Q: The target is a plastocyanin-like domain-containing protein from Actinomycetes, possibly just one domain of it: MGELTSIGYNGQPLRPPFRPVSPPEPVLVDLTALFPREPHRTGRYHPHGLQMHKVVNGTLSCWGLCEQGDWWGLVTYDISYGPKRKAVTHWVPAWTLKRT

The starting binder is a nanobody: QVQLQESGGGLVQAGGSLRLSCAASGTIDSIFFMGWYRQAPGKERELVAGIDSRGTAYYADSVKSRFTISRDNAKNTVYLQMNSLKPEDTAVYYCAAQTERDLGKRYWGQGTQVTVSS

Co-folded model of the target and the binder:
Amino acid sequence: MGELTSIGYNGQPLRPPFRPVSPPEPVLVDLTALFPREPHRTGRYHPHGLQMHKVVNGTLSCWGLCEQGDWWGLVTYDISYGPKRKAVTHWVPAWTLKRT
Amino acid sequence: QVQLQESGGGLVQAGGSLRLSCAASGTIDSIFFMGWYRQAPGKERELVAGIDSRGTAYYADSVKSRFTISRDNAKNTVYLQMNSLKPEDTAVYYCAAQTERDLGKRYWGQGTQVTVSS
């Protein structure tokens, strides 16, 4: 087993970049911040379209530090479209999340 | 508004079992999460087990394989089956629920005491 070891500016080891959340916890995911609309869009509303421009409930399973030193969360949430739902799991910036 | 009523707590010897129940009532359409938190004296409340609207169960590492959460959607009730209980499981157990309608709001029960004697 190899452990990733990185040395910080002052010669001390850097923190491991990932922190599992156990158990996964409910969070709010702001899809409007994560997927902003193009400026000046004038598309017609479709009630059965992908429900992308809202805050949704999700589950947070891990925190991760990106290469620039910013925190991200590994989240799972549903995207609804018509009568269907599809789960999405991906890393999102921490600032798009709110704890409940 | 959501009201949560817990039951099933009590005193049990180490190695024993208990089953907690939590019934939700009130304005309960579209519950997306229900779960059990616990708080031992002098400690912070922690999520022990949860179940989401798809039926996916989540467990704290400390209770994994010993506790099982389940949900009866028709009754809006969740159960926590606690097996192989240890003195470290002694705590007040609280049921919690979150609904799709009330984003960011977590509803709590009044709690039920679980005491595991050695």

Where do they meet?

A: Mostly on the target's strands, around P26, L28 and V55 to T59, and on loops at S22 to P24 and T100. The binder uses all three CDR loops and some framework, where L47 and A60 rest on target P23 and D61 hydrogen-bonds to target S22. Numbering is sequential along each chain, with no antibody scheme. All structures and effects on binding here come from computation, not experiment.

Q: With that design as the baseline, how does R54N/E100R alter recognition of the target?

A: Predicted recognition worsens sharply. In the baseline, R54 in CDR2 forms a salt bridge with target D78, and E100 in CDR3 hydrogen-bonds to target N57. The variant removes one charge, reverses the other and has no reliable pose. Either swap could be responsible.

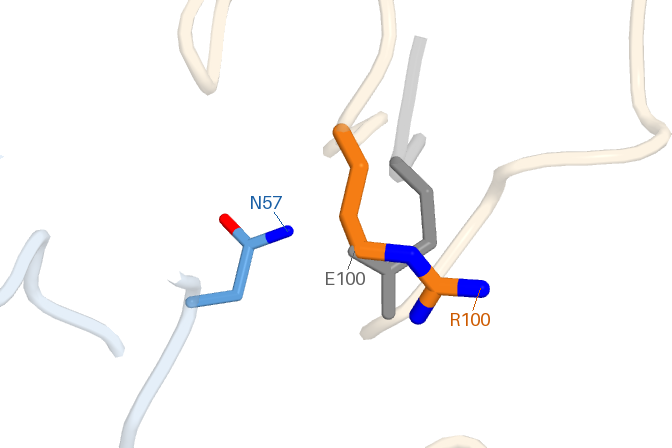
E100R is overlaid on the baseline pose near target N57, with the old side chain gray, the new one orange and target residues blue. Only one of the repeated predictions is pictured each time, with dashes for its possible hydrogen bonds; the text goes by what most predictions agree on, which may be fewer bonds.

Q: What would you anticipate from R54N/Q98F?

A: A large decline in predicted binding, with no dependable pose. Neutral asparagine again gives up the salt bridge, while a bulky ring replaces the CDR3 glutamine lying against target P26. The shared R54N is a suspect, though it is not isolated.

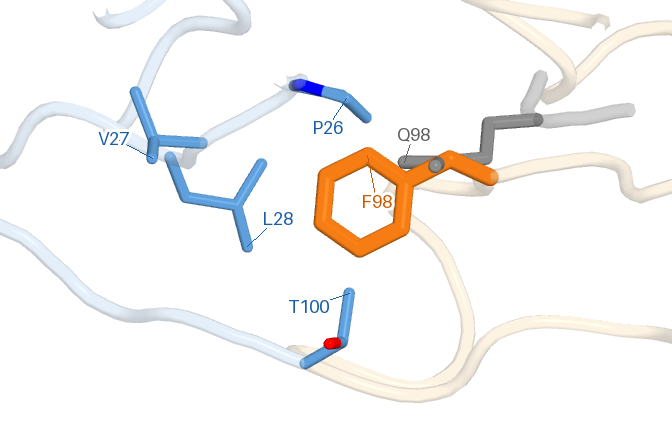
Q98F is shown with target P26, V27, L28 and T100.

Q: Is Y58P harmful or helpful?

A: Harmful, the prediction suggests. The binder's Y58, in CDR2, rests against target P24 and T59, and aromatic rings pair well with proline. A proline in its place offers less surface and constrains the backbone, which may be why the binder cannot be placed with confidence.

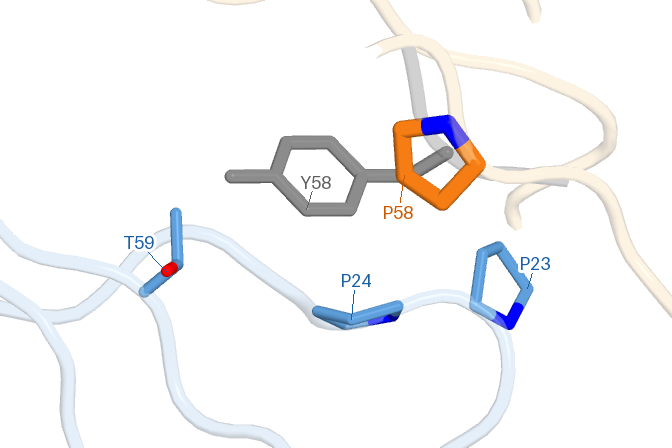
Y58P is shown with target P23, P24 and T59.

Q: What does G104V do to recognition?

A: It worsens in the model, and the pose becomes uncertain. G104 in CDR3 only grazes target L28 and T100. Valine might crowd that spot, or the loop may need a backbone shape that glycine adopts more easily.

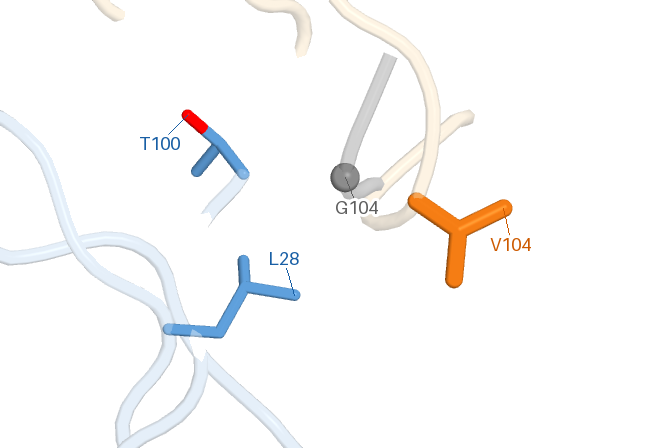
G104V is shown with target L28 and T100.

Q: What would you expect from Y59V?

A: Better predicted binding, so it becomes the baseline. This CDR2 position only brushes target S22 and P23, before and after. The gain appears nearby, where the binder's D61 now also packs against target S22. A smaller side chain may let this stretch settle closer.

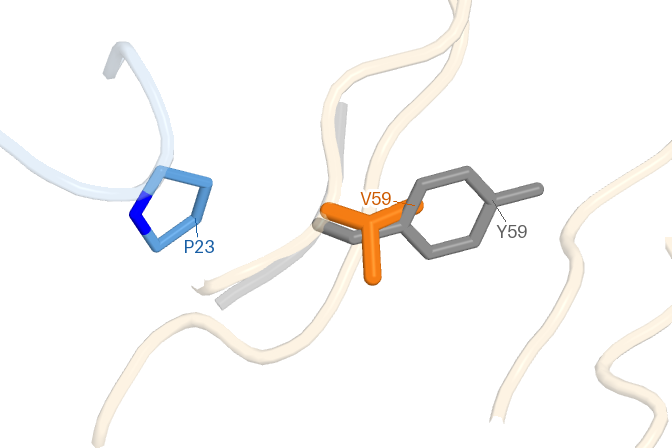
Y59V is shown beside target P23.

Q: Does R54K help or harm?

A: It is predicted to harm considerably. In this baseline R54 pairs with target D78 and also lies against target A87. Lysine keeps the charge, yet no trustworthy pose emerges. Arginine's longer reach and flat tip, able to donate several hydrogen bonds, seem to matter.

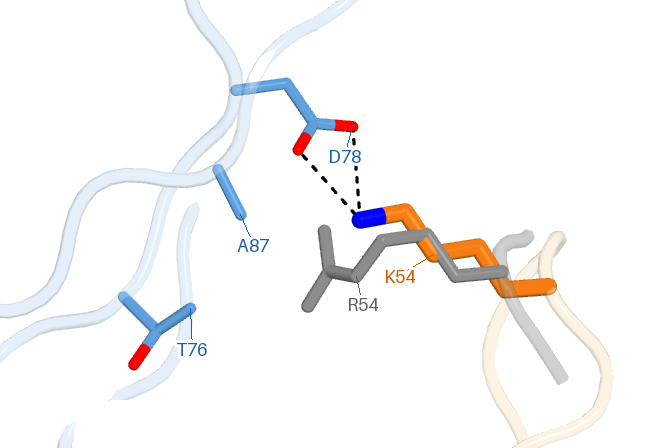
R54K is shown with target T76, D78 and A87.

Q: How does recognition respond to Y58D/E100R?

A: Modelled recognition is far worse, with no settled pose. Aspartate puts a small charged group where a ring covers target P24 and T59. Arginine replaces a hydrogen-bond partner of target N57 and brings positive charge near target R85. Both could hurt.

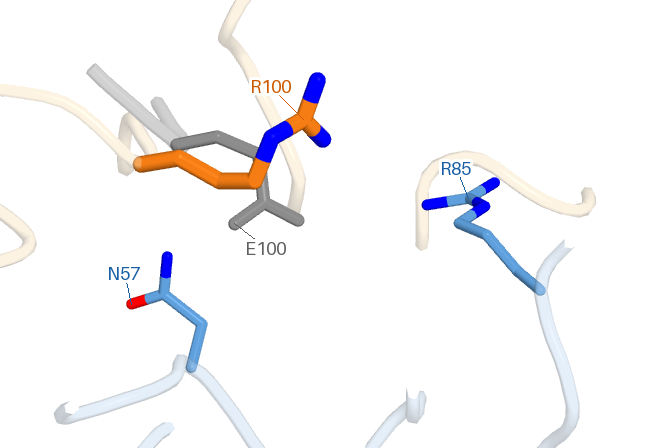
E100R is overlaid on the baseline pose with target N57 and R85.

Q: And if you tried F33I/Q98S?

A: I would expect a steep decline. F33 in CDR1 and Q98 in CDR3 both press on target P26. Shrinking them together probably leaves that proline poorly covered, though the pose is too uncertain to show it.

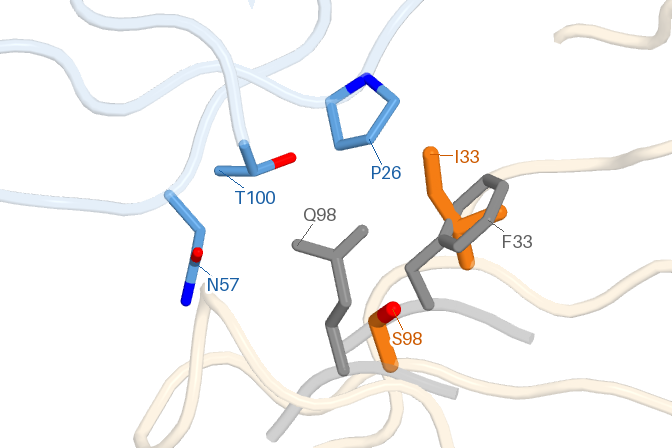
Q98S and F33I are shown with target P26, N57 and T100.

Q: Is Y58N/R106I helpful or harmful?

A: Very harmful, by the prediction, and no clear pose remains. Asparagine lacks the ring that meets target P24 and T59. R106 in CDR3 lies against target T100 and hydrogen-bonds to its side chain and backbone, bonds an isoleucine side chain cannot make. The two effects cannot be separated.

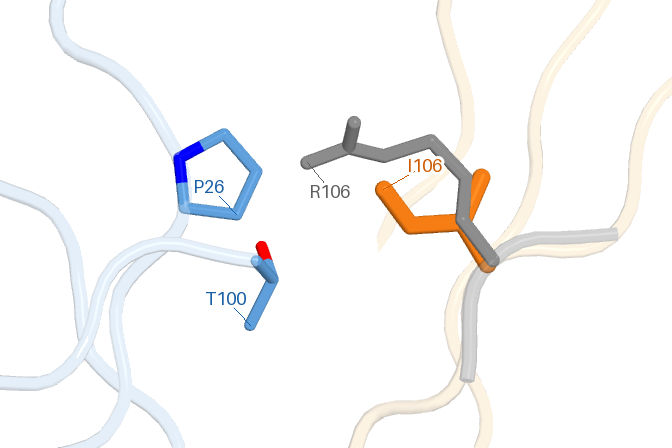
R106I is overlaid on the baseline pose with target P26 and T100.

Q: How does F33M/R54L change recognition?

A: Computed recognition falls a long way. Flexible methionine replaces the flat ring on target P26, and leucine cannot form a salt bridge with target D78. With no credible pose, methionine's own effect stays unknown.

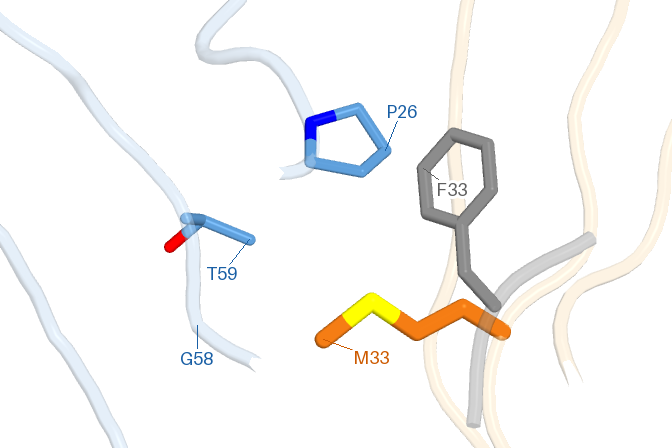
F33M is overlaid on the baseline pose with target P26, G58 and T59.

Q: What outcome would you anticipate for Q98I/E100D?

A: A predicted improvement, and both swaps join Y59V in the baseline. I98 keeps the contact with target P26, using a nonpolar side chain that suits proline. D100 keeps the hydrogen bond to target N57 and adds a salt bridge with target R85. Between them, the binder's T99 gains a backbone hydrogen bond to target N57. The loop seems to fit more closely, but neither swap can take the credit alone.

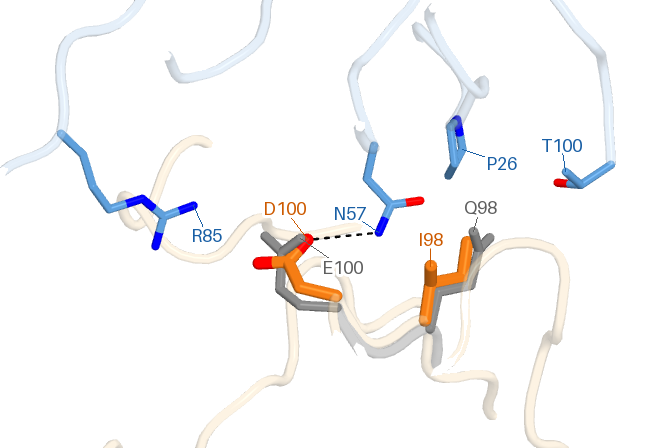
Q98I and E100D are shown with target P26, N57, R85 and T100.

Q: Does F32T harm or help?

A: It harms predicted binding. F32 in CDR1 now spreads across target N57, G58 and T59, whereas threonine hardly reaches N57. The binder's D100 also loses its hydrogen bond to that asparagine, so the ring may support its neighbour as well.

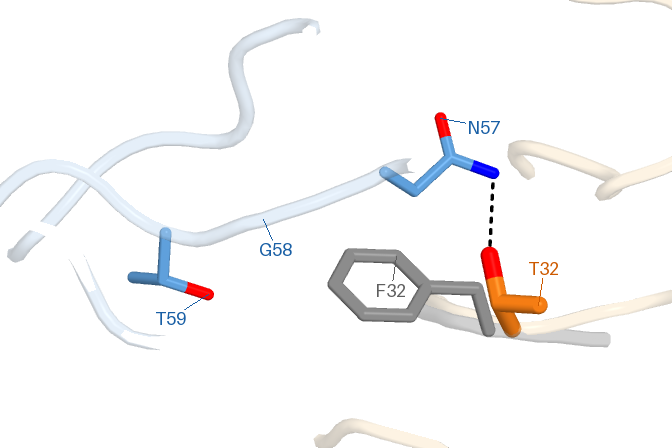
F32T is shown with target N57, G58 and T59.

Q: What happens to recognition with F32L/G104T?

A: It is predicted to worsen greatly, leaving the pose unresolved. Leucine is hydrophobic but lacks a flat face to lay over target N57 to T59. Threonine, like valine earlier, puts a branched side chain in glycine's place near target L28 and T100. Both may contribute.

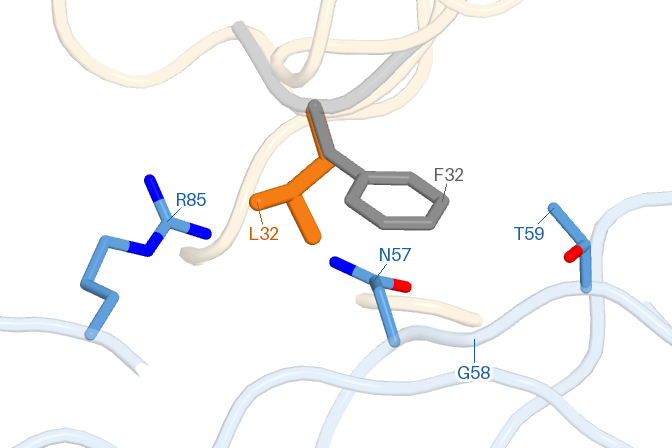
F32L is overlaid on the baseline pose with target N57, G58, T59 and R85.

Q: What would you expect of F32H/V59L?

A: A decline in computed binding. Histidine's smaller, more polar ring still meets target N57 but loses G58 and T59. Leucine, like valine, only skims target S22 and P23. The visible loss is at binder position 32, although V59L could also play a part.

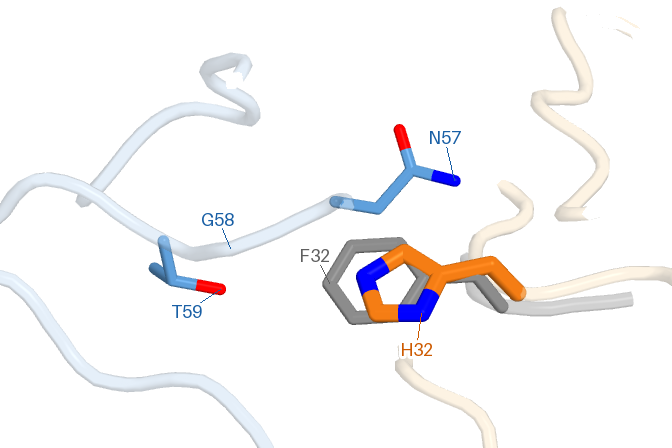
F32H is shown with target N57, G58 and T59.

Q: Harmful or helpful: Y58E/G104R?

A: Strongly harmful in the prediction, with no convincing placement. Glutamate trades the ring on target P24 and T59 for a charge, and arginine brings bulk and charge near target L28. Both positions also suffer from single swaps, so neither can be singled out.

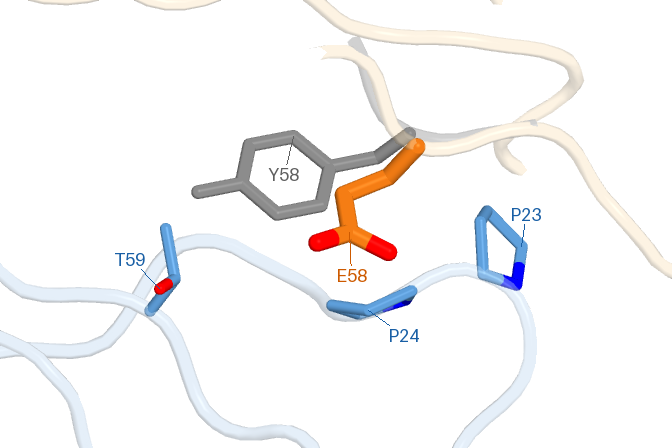
Y58E is overlaid on the baseline pose with target P23, P24 and T59.

Q: How does L103M affect recognition?

A: Predicted recognition worsens. L103 in CDR3 nestles against target L28 and V55, a hydrophobic pair. Methionine shifts to target V56 and N57 instead. Leucine's branched shape appears to fit this patch better than an unbranched side chain of similar size.

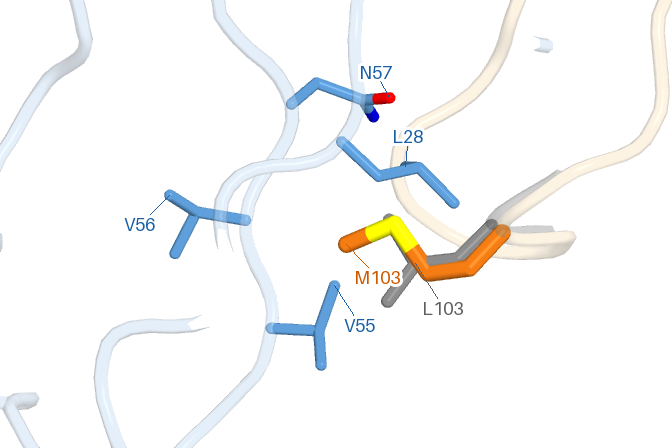
L103M is shown with target L28, V55, V56 and N57.

Q: And if you tried L103S/R106H?

A: A large predicted decline. Small, polar serine loses target V55 and scarcely meets L28. Histidine still rests on target T100 but makes neither of arginine's hydrogen bonds. Two neighbouring sets of contacts thin out at once, and their shares are unknown.

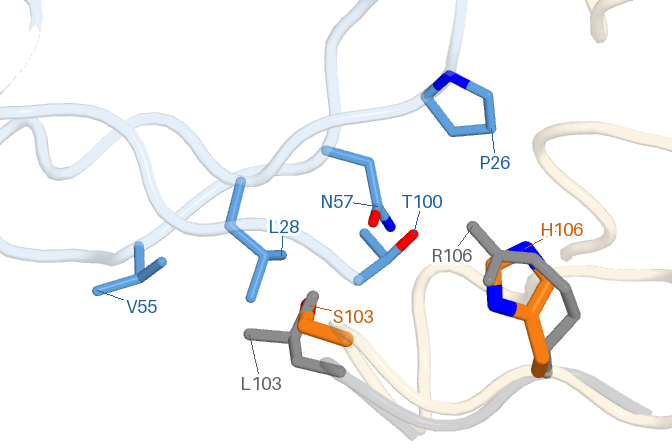
R106H and L103S are shown with target P26, L28, V55, N57 and T100.

Q: Is V59Y/I98T harmful or helpful?

A: Very harmful, according to the model. Threonine leaves target P26 and only lightly contacts N57 and T100. The restored tyrosine remains at the fringe of target S22 and P23, while the binder's D61 loses its packing and backbone hydrogen bond to S22. The starting design has that bond despite its tyrosine, so the reversal alone may not explain this.

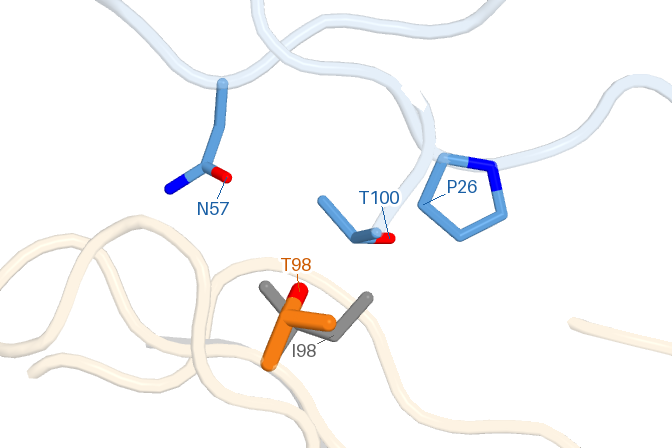
I98T is shown with target P26, N57 and T100.

Q: Which design comes out best?

A: The one carrying Y59V/Q98I/E100D. Its predicted binding is far better than the start's, and the modelled interface is moderately confident. Its sequence is: QVQLQESGGGLVQAGGSLRLSCAASGTIDSIFFMGWYRQAPGKERELVAGIDSRGTAYVADSVKSRFTISRDNAKNTVYLQMNSLKPEDTAVYYCAAITDRDLGKRYWGQGTQVTVSS

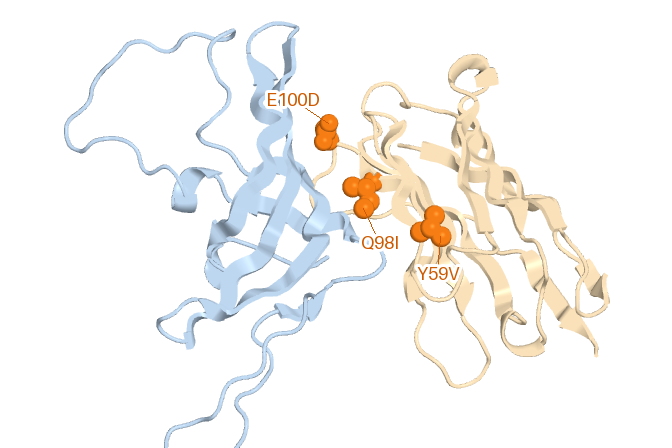
The whole final complex shows the target in pale blue and the binder in pale orange, with side chains that differ from the start as orange spheres.

Q: What does this target want from a binder?

A: The predictions favor shaped, largely nonpolar cover for its exposed strands and prolines. That means binder F32 over target N57 to T59, Y58 on target P24 and T59, and branched L103 on target L28 and V55. Binder F33 and I98 share target P26, though the evidence for them comes only from paired swaps.

Around that cover, they favor well-placed polar partners. Arginine at binder 54 meets target D78, and lysine is no substitute. A short acid at binder 100 reaches target N57 and R85, and binder R106 hydrogen-bonds to target T100, both again judged only in pairs. At the edge, valine at binder 59 is preferred to tyrosine, with binder D61 holding target S22.

They disfavor replacing the aromatic rings with smaller or charged groups, removing either interface arginine, making binder position 100 positive, or adding a side chain at binder G104. Even conservative swaps such as R54K and L103M weaken predicted binding, so shape appears to count alongside charge and hydrophobicity.